# Shaping a minibinder against an autoinducer binding domain

The surface this binder covers is made of a helix near the target's N-terminus, a neighbouring set of largely hydrophobic strands, and the loops around them. The target is an autoinducer binding domain-containing protein from Enterobacterales.

Target sequence: MYFSNPDINALIKLLLDKEITICGEVKYAYAVMNKSFPKEMIIINNHDSWFNKYLQGEYQLFDPVIIKSLNRVEDFYWGKDILYHQDRGGDNIFNAGEGYSIDNGHTFVLHDNVNNLAVLSVFPGENNRDDFRAMI

The binder has 70 residues and meets this surface with two helices and a C-terminal tail.

Starting sequence: RRRRRRSSETKEELRERFEELEQFLDDFREEMRERASASGSGGSSRIFRLAVLIRLIFVLYYEFKEEEDQ

This is the structural model for those sequences.
């Protein structure tokens, strides 16, 4: 998988940290996967406590933001209600994300011609909700 | 690997491309700021800039993936 190069990923993280945190205390995740192998998703982020839990639970298999991204090319804003979705017998990404300040976000989507999905999600911090929407 | 490449050479090329990308994004941000000031309206240029950013990051992956495979 060509998304796992640590040297490239480290420089991408430096770029994302610079460009996104210019807008304030914003959390982000750049996630990339081949659509046939979602368990091998790579996430470059500044919210390790959540995204480590996310990957351990394989939440990308049920994440409504990912599901919506698979079916569109336009960026979109989403709120807490998109996360409240029960797909698999009581497992619920909203419950798992409680306490991690992932109430809403804005997601940019990219598909390529070899079955990869890339998304860049930006999340306000708890104190930036109103400012975040104005910044976007 | 079919072609030998020293790790220091690849990291230097990656750093150079990263610096070019940073400079492009800085220039782009300044152009958007100048347009907003001249028109007197704050456009939604942040969304457009971030949409451009995700594309440029993905191009970076492909550019360096090709070099590793050669």
């Amino acid at each position: 998988m060509y998304f796992s190069n640590p040297d490239i990923n480290a420089l991408i993280k430096l770029l994302l940290d610079k460009e996104i945190t210019i807008c304030g205390e914003v959390k982000y995740a750049y996630a990339v996967m081949n659509k046939s192998f979602p368990k091998e998703m790579i996430i470059i982020n500044n919210h390790d406590s959540w995204f480590n839990k996310y990957l351990q639970g394989e939440y990308q298999l049920f994440d409504p933001v990912i599901i919506k991204s698979l079916n569109r090319v336009e960026d979109f804003y989403w709120g807490k209600d998109i996360l409240y979705h029960q797909d698999r017998g009581g497992d619920n990404i909203f419950n798992a994300g409680e306490g991690y300040s992932i109430d809403n976000g804005h997601t940019f989507v990219l598909h390529d011609n070899v079955n990869n999905l890339a998304v860049l999600s930006v999340f306000p911090g708890e104190n930036n909700r109103d400012d975040f929407r104005a910044m976007i | 690997r079919r072609r030998r490449r020293r790790s220091s050479e690849t990291k230097e090329e990656l750093r150079e491309r990263f610096e070019e990308l940073e400079q492009f994004l800085d220039d782009f941000r300044e152009e958007m700021r100048e347009r907003a000031s001249a028109s007197g309206s704050g456009g939604s240029s942040r969304i457009f800039r971030l949409a451009v950013l995700i594309r440029l990051i993905f191009v970076l992956y492909y550019e360096f993936k090709e070099e590793e495979d050669q």

Each trial changes the binder and is compared with the baseline, the best design so far. All structures and outcomes here are computed predictions about the interface, not measurements.

1. Is binding better or worse with L to Q at position 53 and I to L at position 54? Worse, the prediction says. In the second helix, L53 rests on the target's L15 and E19, while I54 sits against its Y30, F108, V119 and L120. The variant cannot be placed reliably, so its contacts are unknown and neither change can be singled out.

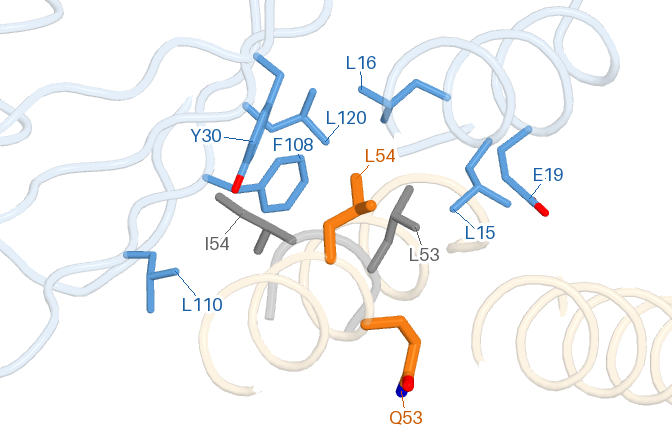
Positions 53 (L to Q) and 54 (I to L) near target L15, E19, Y30 and F108, with old side chains gray, new ones orange and target residues blue. These views use one predicted model apiece and draw its polar contacts as dashes; the discussion ignores those that don't recur across predictions.

2. What is the impact of K to L at position 11? Negligible, most likely. In the first helix, K11 forms a salt bridge with the target's D7. Leucine gives up the charge but still touches D7, suggesting that this salt bridge contributes little.

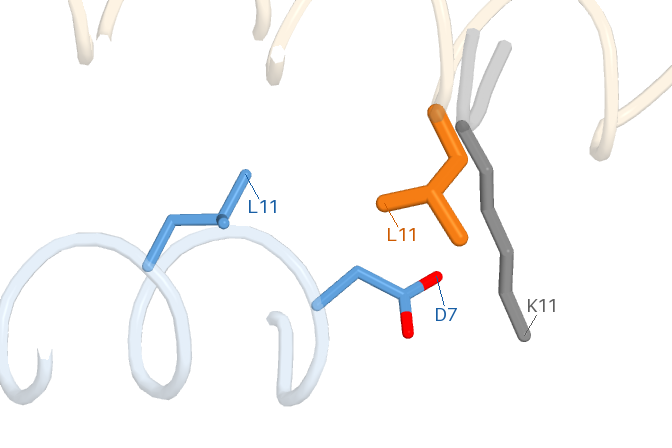
K to L at position 11, beside target D7 and L11.

3. What's the verdict on D to S at position 26? Neutral, with predicted binding about the same. This first-helix aspartate pairs with the target's K18 but also lies near its negatively charged E19. Serine engages neither, so losing an attraction and a repulsion together may even out.

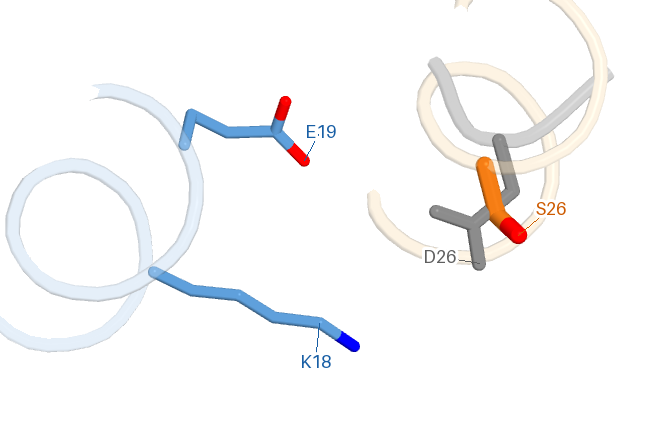
D to S at position 26, with target K18 and E19.

4. Does Y to H at position 61 help or harm? It helps predicted binding greatly, and the variant becomes the baseline. Late in the second helix, tyrosine hydrogen bonds to the backbone of the target's F3 and nestles against its F3, I8 and I12. Histidine keeps all of this, and adds packing against the target's Y30 and hydrogen bonds to its N9 and Y30. A compact ring whose nitrogens can donate or accept hydrogen bonds seems well matched to this partly polar pocket.

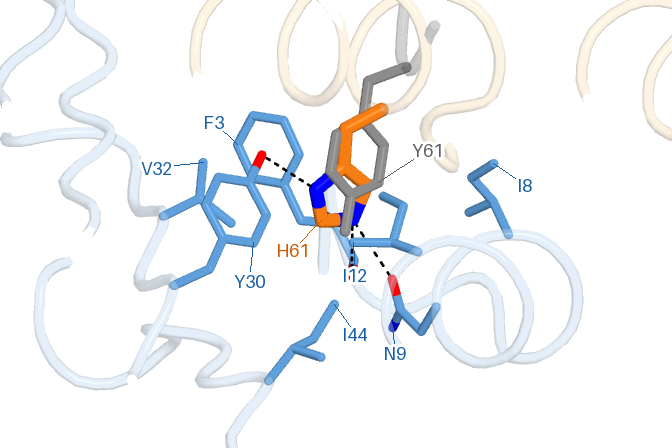
Y to H at position 61, among target F3, I8, N9, I12 and Y30.

5. Does H to T at position 61 improve on the baseline? No, predicted binding declines sharply. Threonine still touches the target's F3, but loses histidine's hydrogen bonds and its contact with target I8, I12 and Y30. It is probably too short to span the pocket.

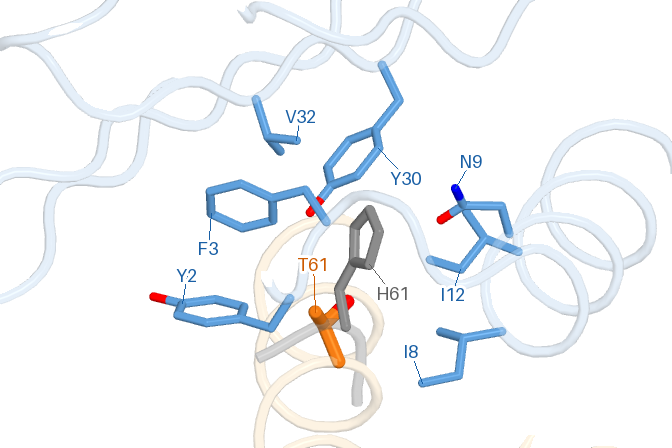
H to T at position 61, among target F3, N9, I12 and Y30.

6. Would a variant with S to I at position 44 and L to W at position 60 bind better or worse? Worse; binding is expected to drop. Toward opposite ends of the second helix, S44 grazes the target's M135 and L60 leans on its I8. Neither larger replacement finds a lasting partner. Losing the I8 contact may matter, but the two effects cannot be separated.

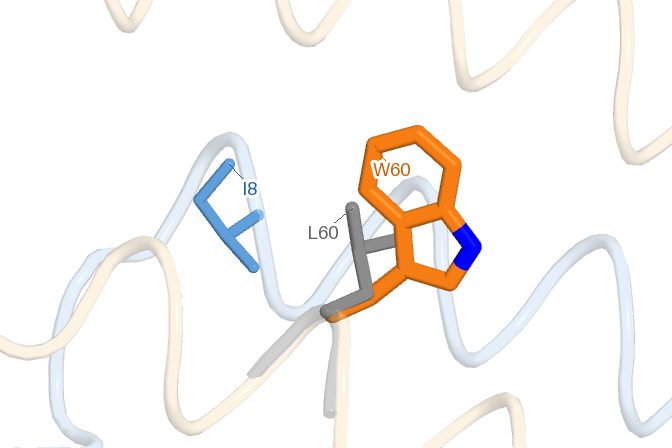
L to W at position 60, next to target I8.

7. How does R to H at position 29 affect binding? Negatively, according to the prediction. From the first helix, arginine forms a salt bridge with the target's E19 and reaches its I22. Histidine, shorter and mostly neutral, hydrogen bonds to E19 and no longer reaches I22. The binder's R49 also loses its salt bridge to E19, so weaker charge pairing is a plausible cause.

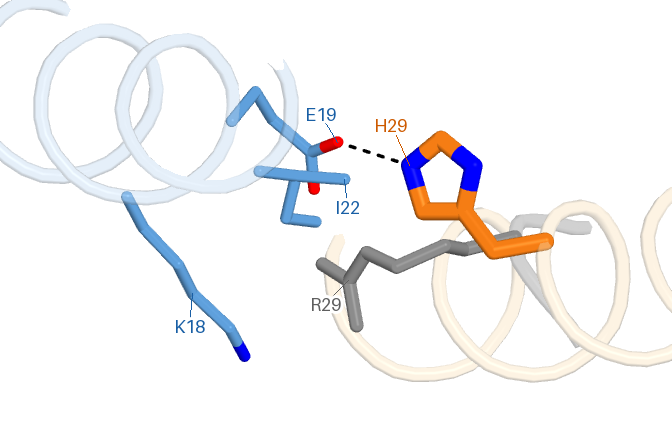
R to H at position 29, with target K18, E19 and I22.

8. What's the verdict on F to Y at position 64? Neutral: modelled binding is essentially unchanged. At the end of the second helix, either residue hydrogen bonds through its backbone to the target's N5. Tyrosine also touches the target's I8, with no evident benefit.

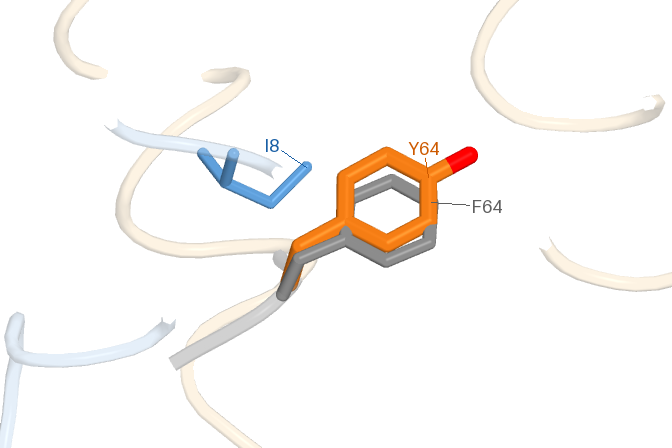
F to Y at position 64, next to target I8.

9. Do S to E at position 44 and E to Q at position 66 help or harm? They harm predicted binding. In the tail, E66 has a backbone hydrogen bond with the target's Y2 and also bonds to its N5. Glutamine holds neither, and glutamate at 44 loses serine's light touch on target M135. The binder's H61 also loses its bond to target F3, so the pair may loosen the hold on the target's N-terminal loop.

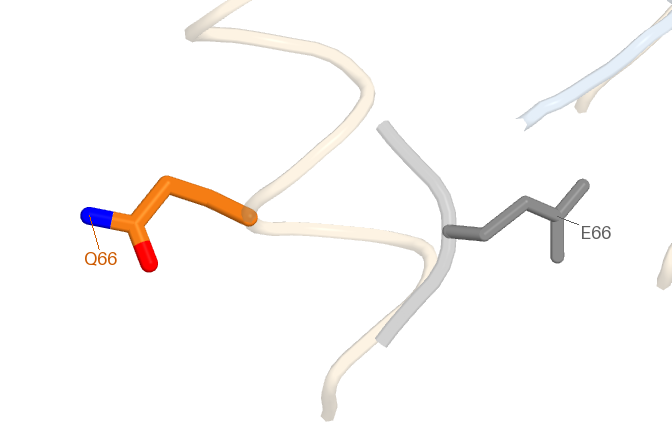
E to Q at position 66, with the old binder overlaid on the new pose and no target residue close enough to draw.

10. Is binding improved by L to I at position 53? No, it is predicted to be on a par with the baseline. Both side chains lie against the target's E19, so this second-helix site appears to tolerate a differently branched hydrophobic residue of the same size.

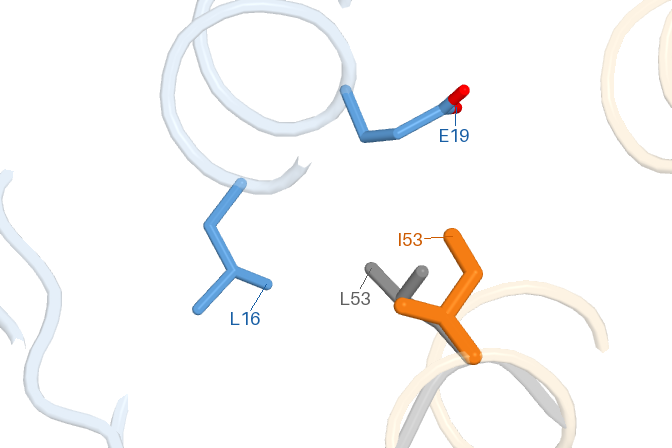
L to I at position 53, beside target L16 and E19.

11. Does the binder do better or worse with F to Y at position 18 and I to A at position 54? Worse, with a drop in computed binding. In the first helix, tyrosine keeps phenylalanine's contacts with target L11 and L15 and adds L14. Alanine retains only target L120 from the broad patch that isoleucine covers, which includes Y30, F108 and L110. That lost packing is the likelier cause, though it is not tested alone.

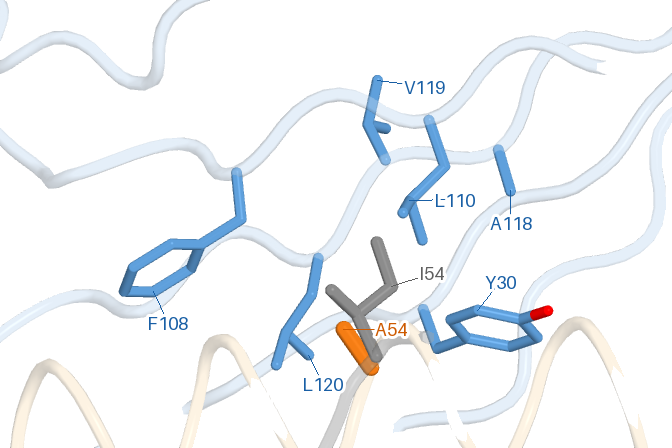
I to A at position 54, facing target Y30, F108, L110 and L120.

12. What is the impact of I to K at position 54 with I to V at position 57? Strongly negative, the prediction suggests. Lysine finds a salt bridge with the target's D75 but keeps only F108 from the hydrophobic patch. One helical turn along, valine touches target L120 in place of I12, L16 and Y30. The new charge pair apparently cannot make up for so much lost packing.

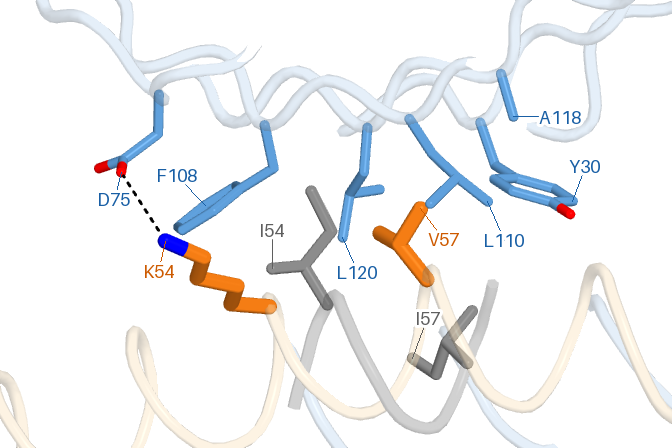
I to K at position 54 and I to V at position 57 near target Y30, D75, F108 and L120, with the old binder overlaid on the new pose.

13. What's the verdict on S to T at position 44? Neutral, with no real shift in expected binding. Early in the second helix, serine brushes the target's M135 and threonine brushes its I136. Both contacts seem too light to matter.

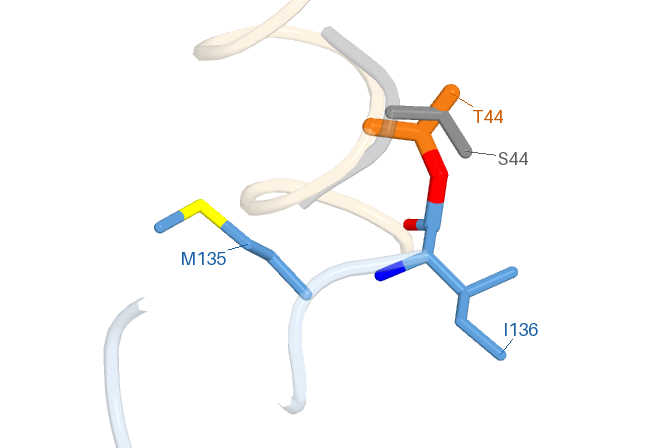
S to T at position 44, near target M135 and I136.

14. Does R to E at position 49 help or harm? Neither, really, in the prediction. This second-helix arginine forms a salt bridge with the target's E19, whereas glutamate has no stable contact. The reversal may be tolerated because the binder's R29 still pairs with E19.

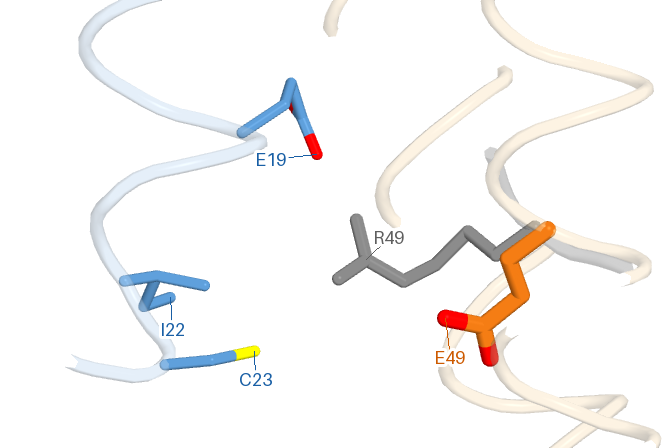
R to E at position 49, with target E19, I22 and C23.

15. Does I to F at position 47 improve binding? No, modelled binding falls a long way. From the second helix, isoleucine contacts the target's H106 and F108, and phenylalanine extends this to F132 and I136. These local gains do not explain the result. Farther along, the binder's H61 loses its hydrogen bond to target F3, and its Y62 loses contact with F3, hinting that the rigid ring shifts how the helix sits.

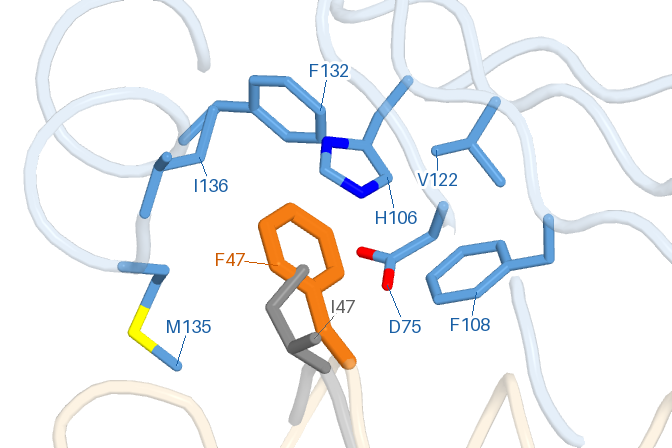
I to F at position 47, among target H106, F108, F132 and I136.

16. Is binding better or worse with E to W at position 22 and L to R at position 53? It is predicted to be far worse. In the first helix, E22 touches the target's L15 and pairs with its K18, while L53 in the second rests on its E19. No trustworthy arrangement emerges for the variant, so the cause remains open.

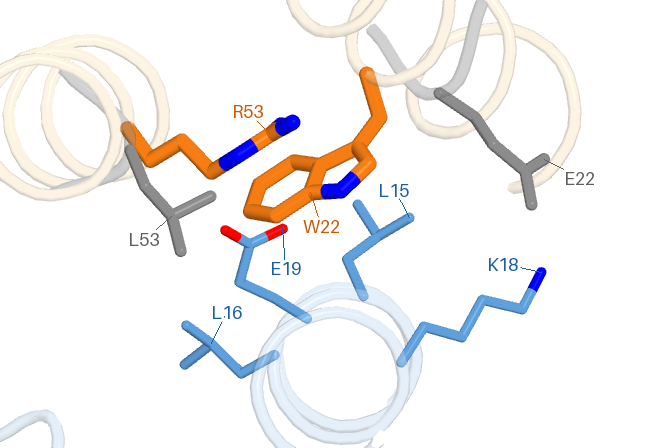
E to W at position 22 and L to R at position 53, near target L15, L16, K18 and E19.

17. How does H to Q at position 61 affect binding? The predicted effect is negative. Glutamine keeps contact with the target's I12 and a hydrogen bond to its Y30, but lets go of F3, I8 and N9. A flexible amide seems to replace only part of what the histidine ring provides.

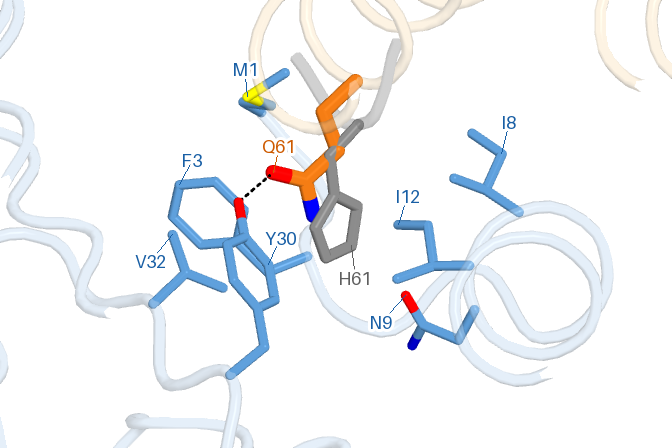
H to Q at position 61, among target F3, I8, N9, I12 and Y30.

18. What's the verdict on R to Q at position 46 with I to R at position 47? Favourable: predicted binding improves, and both changes enter the baseline. In the second helix, glutamine at 46 stays against the target's M135 but leaves its C23. Arginine at 47 keeps target F108, trades H106 for I136 and forms a salt bridge with D75. Its long chain may suit a hydrophobic surface with an acid at the edge, although the credit belongs to the pair.

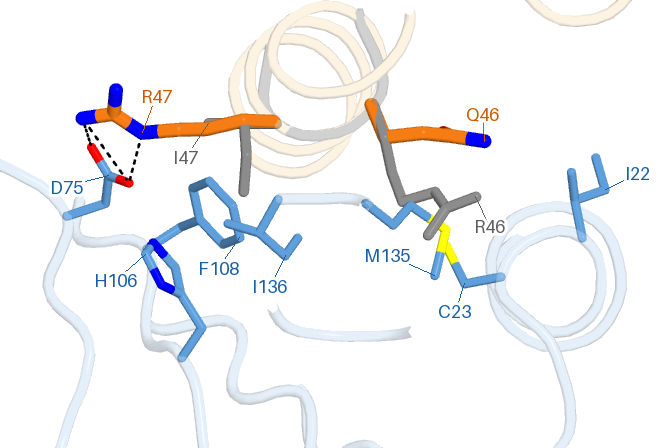
R to Q at position 46 and I to R at position 47, with target C23, D75, F108, M135 and I136.

19. Does E to F at position 68 help or harm? It helps computed binding and is carried forward. In the tail, glutamate touches the target's M1, whereas phenylalanine lies against its N5 and D7. The binder's K65 and G43 gain backbone hydrogen bonds with target F3 and M135, respectively, while its E66 loses the one with target Y2. The gain may come from a resettled tail as much as from the ring itself.

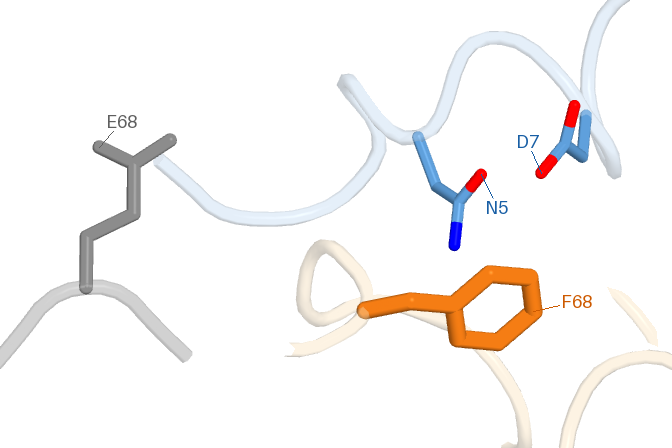
E to F at position 68 beside target N5 and D7, with the old binder overlaid on the new pose.

The best design overall comes from trial 19. It carries Y to H at position 61, R to Q at position 46, I to R at position 47 and E to F at position 68. Its interface is modelled with confidence, and it is predicted to bind far better than the starting design.

Final sequence: RRRRRRSSETKEELRERFEELEQFLDDFREEMRERASASGSGGSSQRFRLAVLIRLIFVLHYEFKEEFDQ

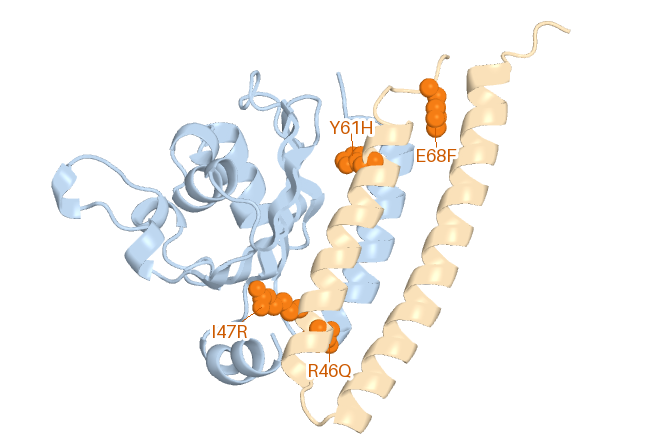
The whole final complex, with the target pale blue, the binder pale orange and side chains that differ from the start as orange spheres.

So what does this target want from a binder? The predictions favor a hydrophobic core, with the binder's I54, I57 and F58 covering the region around target Y30, F108 and L110, and its L14, F18, L21 and L25 lining the target's helix. Beside that core they favor histidine at position 61, which combines packing with hydrogen bonds to target F3, N9 and Y30 and outperforms tyrosine, threonine and glutamine.

Around the edges, they favor arginine at 29 facing target E19, glutamine at 46 together with an arginine at 47 that reaches target D75, and phenylalanine at 68. Binder positions 11, 26, 44, 49 and 64 each tolerate the single change tried, and position 53 accepts leucine or isoleucine.

The predictions argue against phenylalanine at 47. They also discourage shrinking or charging position 54 and making position 53 polar, though that evidence comes only from paired changes. A new salt bridge or extra packing appears to be a poor trade when it disturbs the hydrophobic core or the hydrogen bonds of the binder's H61.